The target is a DUF4288 domain-containing protein from Oceanospirillales.

Target sequence: MSEWKVYAVKTLYRTKTSGVAHSQAEGYSDEFDMVEERIVTIKARSFDEATKRAEREAEEYASDSFINPFGQQVSWYFTGESVAFEPFDSVPANIEVFSNTYLIPRTMSDEQLGDNVLGVAHENEQNLRLNFLNSELAGFR

Starting nanobody binder: QVQLQESGGGLVQPGGSLRLSCAASGSSYGIFEGGWYRQPPGKQREWVATIIGDILIYYADSVKGRFAISRDNAKNTVYLQMNDLKPEDTAVYYCNALIKRKESWGQGTQVTVSS

Folding the sequences together gives this model.
Amino acid sequence: MSEWKVYAVKTLYRTKTSGVAHSQAEGYSDEFDMVEERIVTIKARSFDEATKRAEREAEEYASDSFINPFGQQVSWYFTGESVAFEPFDSVPANIEVFSNTYLIPRTMSDEQLGDNVLGVAHENEQNLRLNFLNSELAGFR
Amino acid sequence: QVQLQESGGGLVQPGGSLRLSCAASGSSYGIFEGGWYRQPPGKQREWVATIIGDILIYYADSVKGRFAISRDNAKNTVYLQMNDLKPEDTAVYYCNALIKRKESWGQGTQVTVSS
């Protein structure tokens, strides 16, 4: 397959907190991290090419950081968790079509996060693509 | 570009109340983390309160029990209800917000507590 198509790639991002919390941080909870789920569209000749391009973009996208109220640095990183699928309908290439941010327990590994968010353990890309597409497109409404 | 607009500041007597509002505009994404800071005259900016999602709420010890942070997701707005105000609460109050991983700051609103 060398035909150009538009793929959608979901990428997962997470925060890492570093530094010692200030003493004025009574009541601070270190039980949670922040996560962003993001879907971008990529014009590519295969799922593999779309995934590679989206993951390169994800590393650049994940460059933000800030200082929280407790004096700790909070940095975003790309978890390496991604899934590509082919949209049902025609969509423009090279745009962001979805983003959602929420909290997770800090004890959840990046692999567990990927499994939970996708709703399917890794089996093969075809099965994952079909399940993921139905779930994610329904959520855009 | 995201813009944060504070309102609700003013002059109040000790023991009084004020409600500050911080409305976000210029983005289709909502406030995920909202917070209030204040800068008293001649002092460094200090943290006051933070709300993350609808789950985590934190206060500085100096305001705990007197101030309440909340948010209205439909209005993309964060609030600070300030009760039992004291002269030491006099400051410029700044809102900050995390929207789609980007931190933004408002321009500040003056709160003066004077007898």

All structures and binding effects here are computed predictions, not measurements.

## Trial 1: Position 32

Binder Phe32 rests against target Met34, Thr101, Tyr102 and Leu103. Does changing phenylalanine 32 to histidine diminish binding?

Prediction: Yes, it is diminished. Histidine keeps only Met34 and Thr101, suggesting that a smaller, polar ring covers this largely hydrophobic patch poorly. The starting sequence remains the working design.

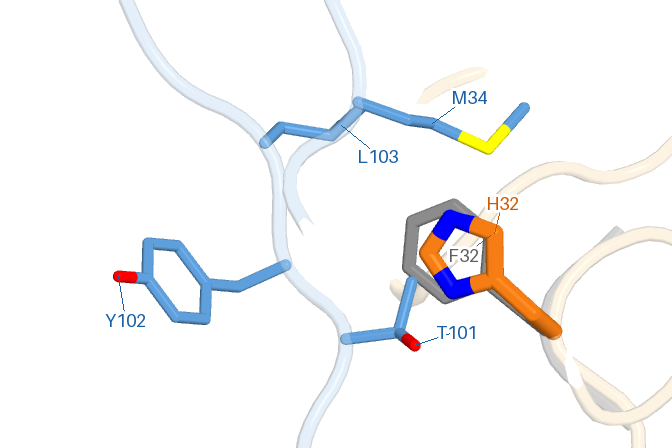
Phenylalanine 32 (gray) to histidine (orange), with target Met34, Thr101, Tyr102 and Leu103 (blue). Throughout, dashed lines are the polar contacts of just the one model drawn; the discussion ignores those that don't recur across predictions.

## Trial 2: Position 50

In CDR2, binder Thr50 touches target Pro69. Does changing threonine 50 to leucine damage binding?

Prediction: It doesn't; binding holds about steady. Leucine touches the same proline, so its added bulk apparently finds nothing more to grip. Threonine stays.

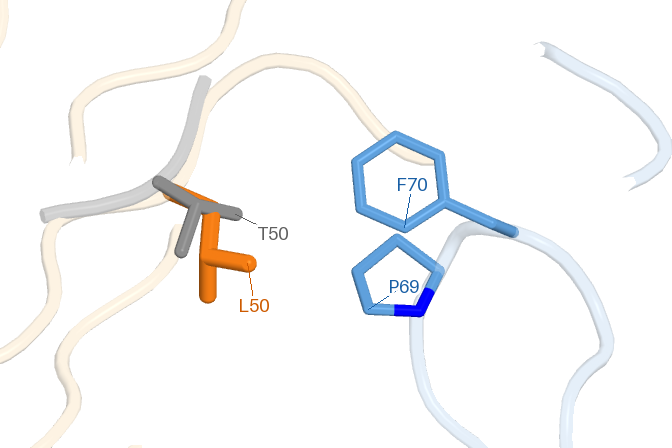
Threonine 50 to leucine, with target Pro69 and Phe70.

## Trial 3: Position 56

Binder Leu56, in CDR2, lies against the target's Phe32 and Leu103. Would changing leucine 56 to glutamate make binding worse or better?

Prediction: Worse. Glutamate keeps target Phe32 but loses Leu103, probably because a charged group suits these greasy neighbours poorly. Leucine stays.

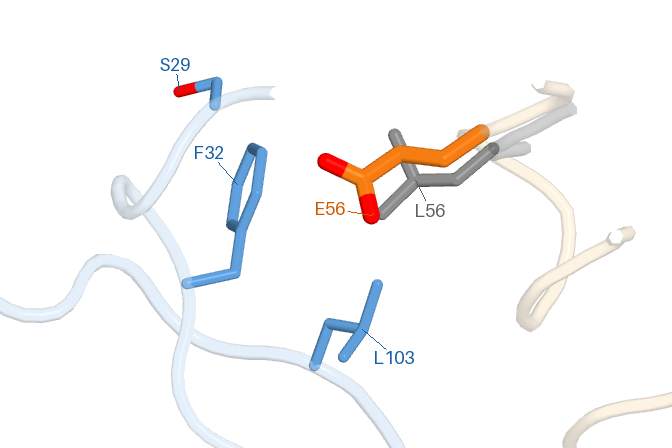
Leucine 56 to glutamate, with target Ser29, Phe32 and Leu103.

## Trial 4: Positions 32 and 98

Binder Phe32 in CDR1 covers target Met34 and Thr101 through Leu103, while Leu98 in CDR3 meets target Met34 and Phe66. Is changing phenylalanine 32 to leucine and leucine 98 to tyrosine likely to make the binder stickier?

Prediction: No, likely less sticky. Leu32 loses target Tyr102 and Leu103, and Tyr98 loses Met34, although binder Ile55 gains target Phe32. Either mutation could be responsible, and neither is kept.

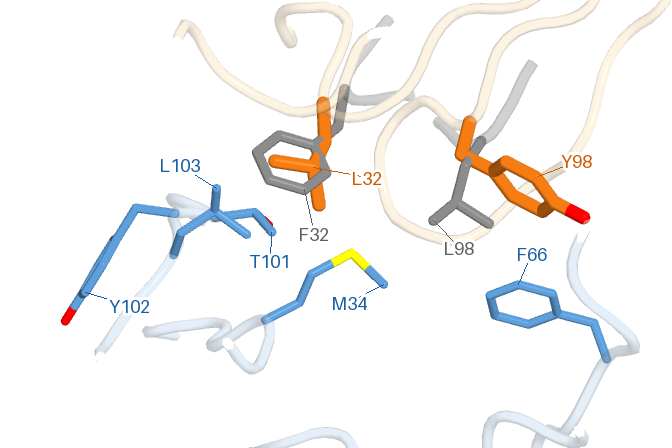
Phenylalanine 32 to leucine and leucine 98 to tyrosine, with target Met34, Phe66, Thr101, Tyr102 and Leu103.

## Trial 5: Position 32

Binder Phe32 still spans the target patch around Met34 and Leu103. How does changing phenylalanine 32 to glycine compare with the working design?

Prediction: It probably underperforms. Glycine only grazes Met34, and binder Leu98 loses that contact too. Phenylalanine stays: histidine, leucine and glycine all miss Tyr102 and Leu103, so its reach seems to matter.

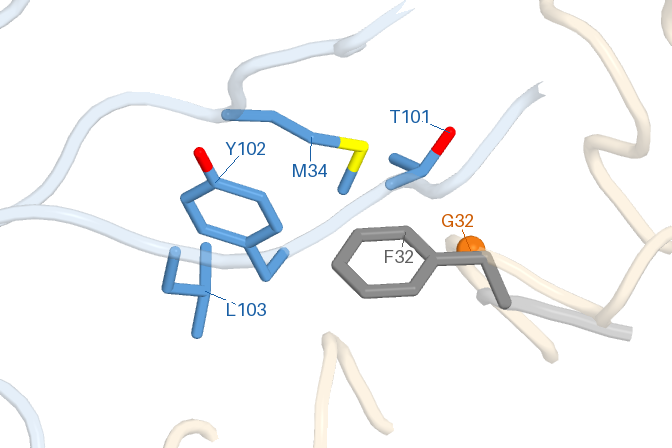
Phenylalanine 32 to glycine, with target Met34, Thr101, Tyr102 and Leu103.

## Trial 6: Position 101

In CDR3, binder Arg101 forms salt bridges with target Glu36 and Asp64, hydrogen-bonds to Tyr61 and leans on Trp76. Is binding diminished by changing arginine 101 to tyrosine?

Prediction: Yes, greatly. The binder can no longer be placed reliably, so there are no new contacts to interpret. A rigid, bulky ring may not fit here. The mutation is dropped.

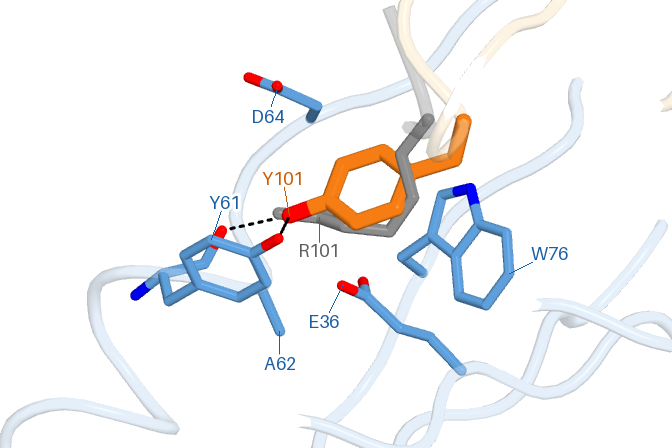
Arginine 101 to tyrosine, with target Glu36, Tyr61, Asp64 and Trp76.

## Trial 7: Positions 55 and 101

Binder Ile55 in CDR2 touches target Leu103, and binder Arg101 pairs with target Glu36 and Asp64. Does changing isoleucine 55 to valine and arginine 101 to isoleucine damage binding?

Prediction: It doesn't; binding improves. Val55 makes no lasting contact, while Ile101 nestles against target Glu36, Tyr61, Asp64 and Trp76. Binder Lys100 and Glu103 gain packing against target Glu36 and Phe66, respectively. Compact hydrophobic packing may outweigh the lost salt bridges, though this trial cannot separate the mutations. Both enter the working design.

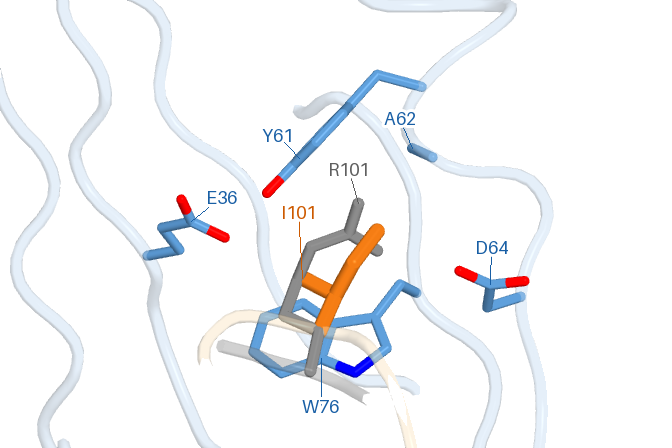
Arginine 101 to isoleucine, with target Glu36, Tyr61, Asp64 and Trp76.

## Trial 8: Position 100

Binder Lys100 in CDR3 touches target Ser99 and forms salt bridges with Glu36 and Glu96, close to positively charged Arg38. Would changing lysine 100 to histidine make binding worse or better?

Prediction: Neither. Histidine hydrogen-bonds to Ser99 but forms no salt bridges, and binder Tyr29 loses its bond to Glu96. Reduced repulsion may compensate, along with new packing of binder Glu33 against target Met34 and binder Ile101 against target Ala62. Lysine stays.

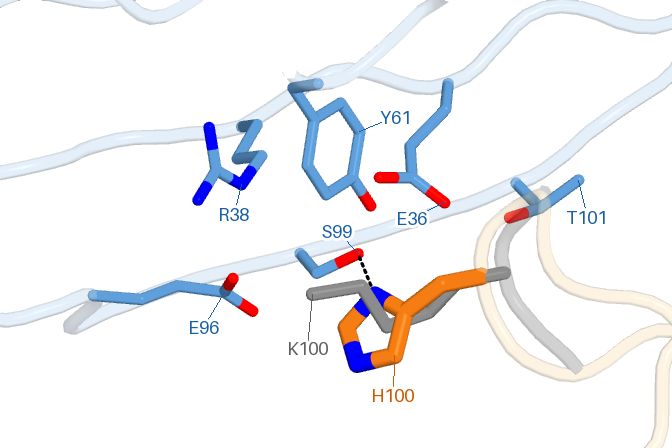
Lysine 100 to histidine, with target Glu36, Arg38, Glu96 and Ser99.

## Trial 9: Position 33

Binder Glu33 in CDR1 just brushes target Met34, Phe66 and Pro69. Is changing glutamate 33 to glutamine likely to make the binder stickier?

Prediction: Yes, likely stickier. Glutamine only skims Met34 and Phe66, so contacts don't explain the gain. A neutral amide may be easier to place beside these nonpolar residues. Gln33 is carried forward.

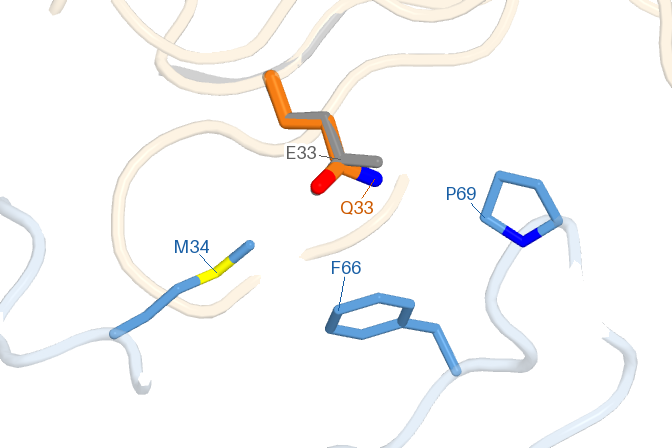
Glutamate 33 to glutamine, with target Met34, Phe66 and Pro69.

## Trial 10: Position 101

Binder Ile101 sits among target Glu36, Tyr61, Asp64 and Trp76. How does changing isoleucine 101 to leucine compare with the working design?

Prediction: It probably underperforms. Leucine trades Asp64 for Ala62 and adds a backbone hydrogen bond to Trp76, while binder Lys100 gains hydrogen bonds. These contacts don't explain the decline; isoleucine's branching may simply fit better. Isoleucine stays.

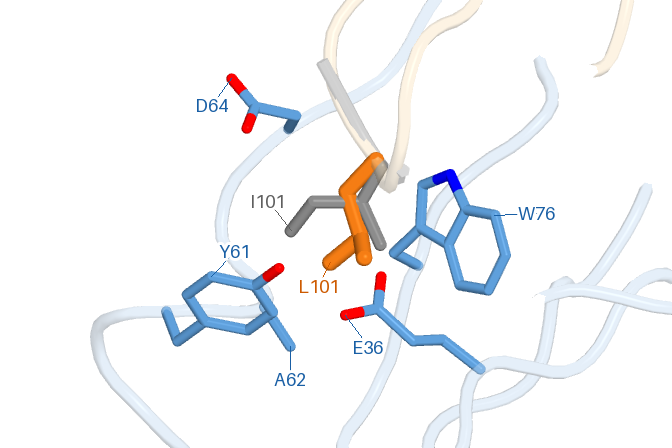
Isoleucine 101 to leucine, with target Glu36, Tyr61, Ala62, Asp64 and Trp76.

## Trial 11: Position 59

Binder Tyr59 in CDR2 grazes target Ala25. Does changing tyrosine 59 to isoleucine diminish binding?

Prediction: No, it is essentially undiminished. Isoleucine has no persistent target contact, but there was probably little to lose. Tyrosine stays.

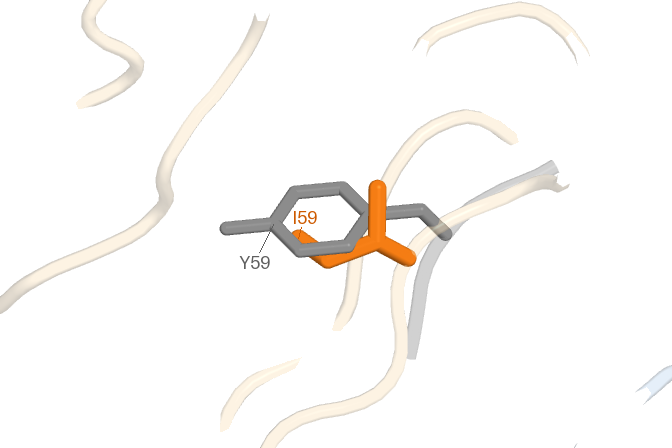
Tyrosine 59 to isoleucine, with no target residue near enough to show.

## Trial 12: Position 103

Binder Glu103 in CDR3 lies against target Phe66. Does changing glutamate 103 to methionine damage binding?

Prediction: It doesn't; binding improves. Methionine meets the same ring, and binder Lys100 gains hydrogen bonds to target Tyr61 and Ser99. A flexible, nonpolar side chain probably suits phenylalanine better than a carboxylate does. Met103 joins the working design.

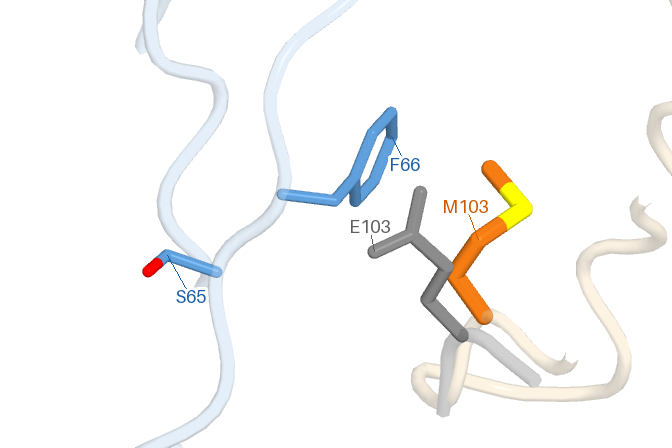
Glutamate 103 to methionine, with target Ser65 and Phe66.

## Trial 13: Positions 29 and 58

Binder Tyr29 in CDR1 touches target Ser99 and hydrogen-bonds to Glu96. Binder Tyr58 in CDR2 covers target Gly27 and Tyr28 and bonds to Ser29's backbone. Would changing tyrosine 29 to phenylalanine and tyrosine 58 to lysine make binding worse or better?

Prediction: Worse. Phe29 keeps only Ser99, Lys58 keeps only Gly27, and binder Leu98 loses target Phe66. The missing hydrogen bonds and packing probably contribute, but neither mutation can be singled out. Both tyrosines stay.

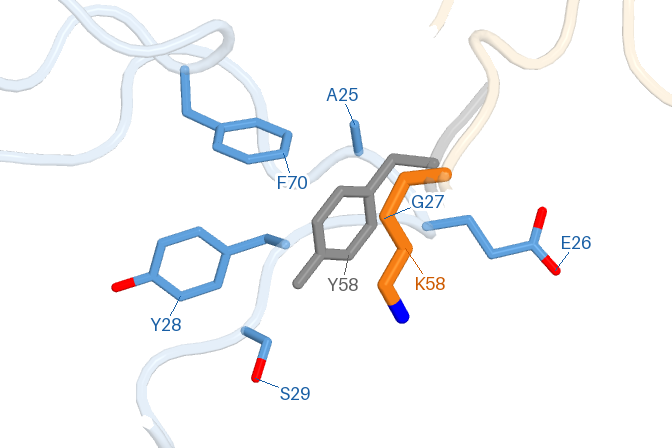
Tyrosine 58 to lysine, with target Gly27, Tyr28, Ser29 and Phe70.

## Trial 14: Position 101

Binder Ile101 now contacts target Tyr61, Asp64 and Trp76, with a backbone hydrogen bond to the last. Is returning isoleucine 101 to arginine likely to make the binder stickier?

Prediction: No, likely less sticky. The salt bridges to target Glu36 and Asp64 return, but the binder shifts: its Ile52 loses target Met34, and its Lys100 loses the bond to target Ser99. Arginine's length may disturb the wider fit, which suggests isoleucine contributed in trial 7. Isoleucine stays.

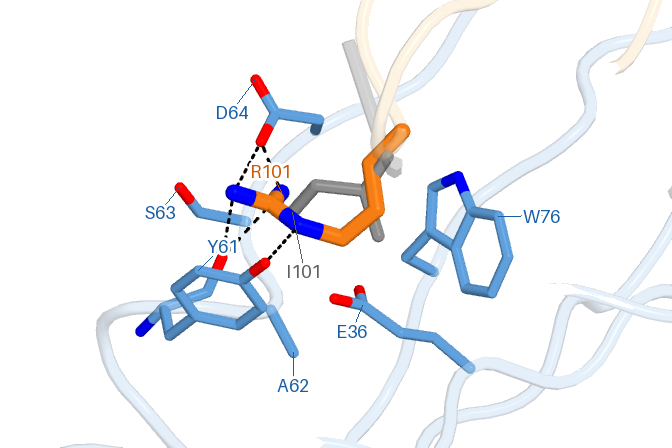
Isoleucine 101 to arginine, with target Glu36, Tyr61, Asp64 and Trp76.

## Trial 15: Position 59

Binder Tyr59 now makes no consistent target contact. How does changing tyrosine 59 to glutamate compare with the working design?

Prediction: It probably matches it. Glutamate only brushes target Glu26 and Gly27, consistent with a tolerant, peripheral position. Tyrosine stays.

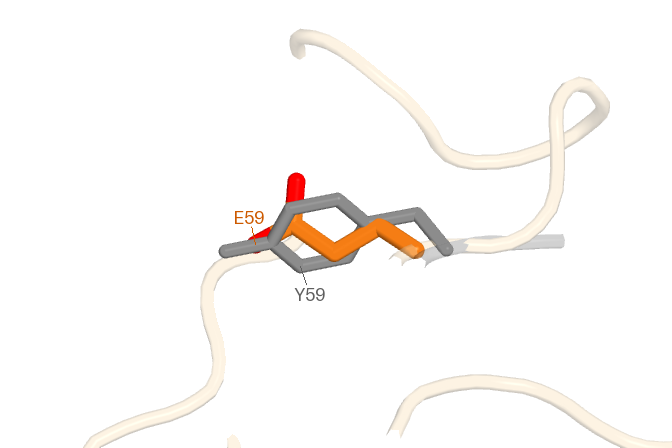
Tyrosine 59 to glutamate, with no target residue near enough to show.

## What the target wants

The best design comes from trial 12 and carries Gln33, Val55, Ile101 and Met103. It is predicted to bind far better than the start, with a confidently modelled interface.

Final sequence: QVQLQESGGGLVQPGGSLRLSCAASGSSYGIFQGGWYRQPPGKQREWVATIIGDVLIYYADSVKGRFAISRDNAKNTVYLQMNDLKPEDTAVYYCNALIKIKMSWGQGTQVTVSS

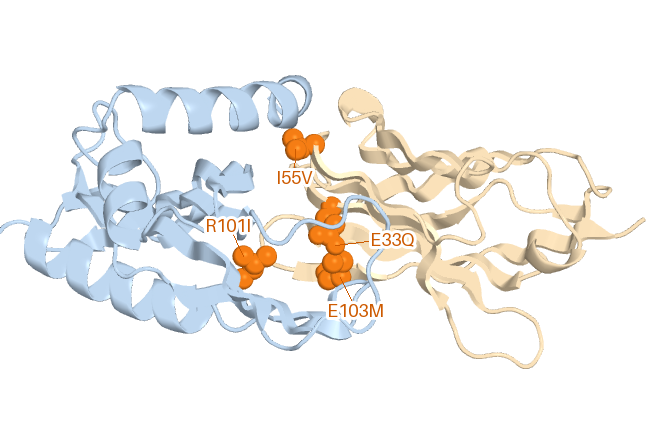
The final complex, with the target pale blue, the binder pale orange and mutated side chains as orange spheres.

The predictions favor hydrophobic coverage: binder Phe32 across target Met34, Tyr102 and Leu103, Leu56 against target Phe32 and Leu103, and Met103 beside Leu98 on target Phe66. At binder position 101, facing target Tyr61 and Trp76, they prefer compact isoleucine to leucine or arginine, and tyrosine fares very poorly.

They also favor neutral glutamine at binder position 33 and keeping the hydrogen-bonding Tyr29 and Tyr58, tested only together. Binder positions 50, 59 and 100 tolerate the replacements tried. The predictions argue against shrinking binder Phe32, or placing glutamate beside nonpolar target surface at binder positions 33, 56 and 103.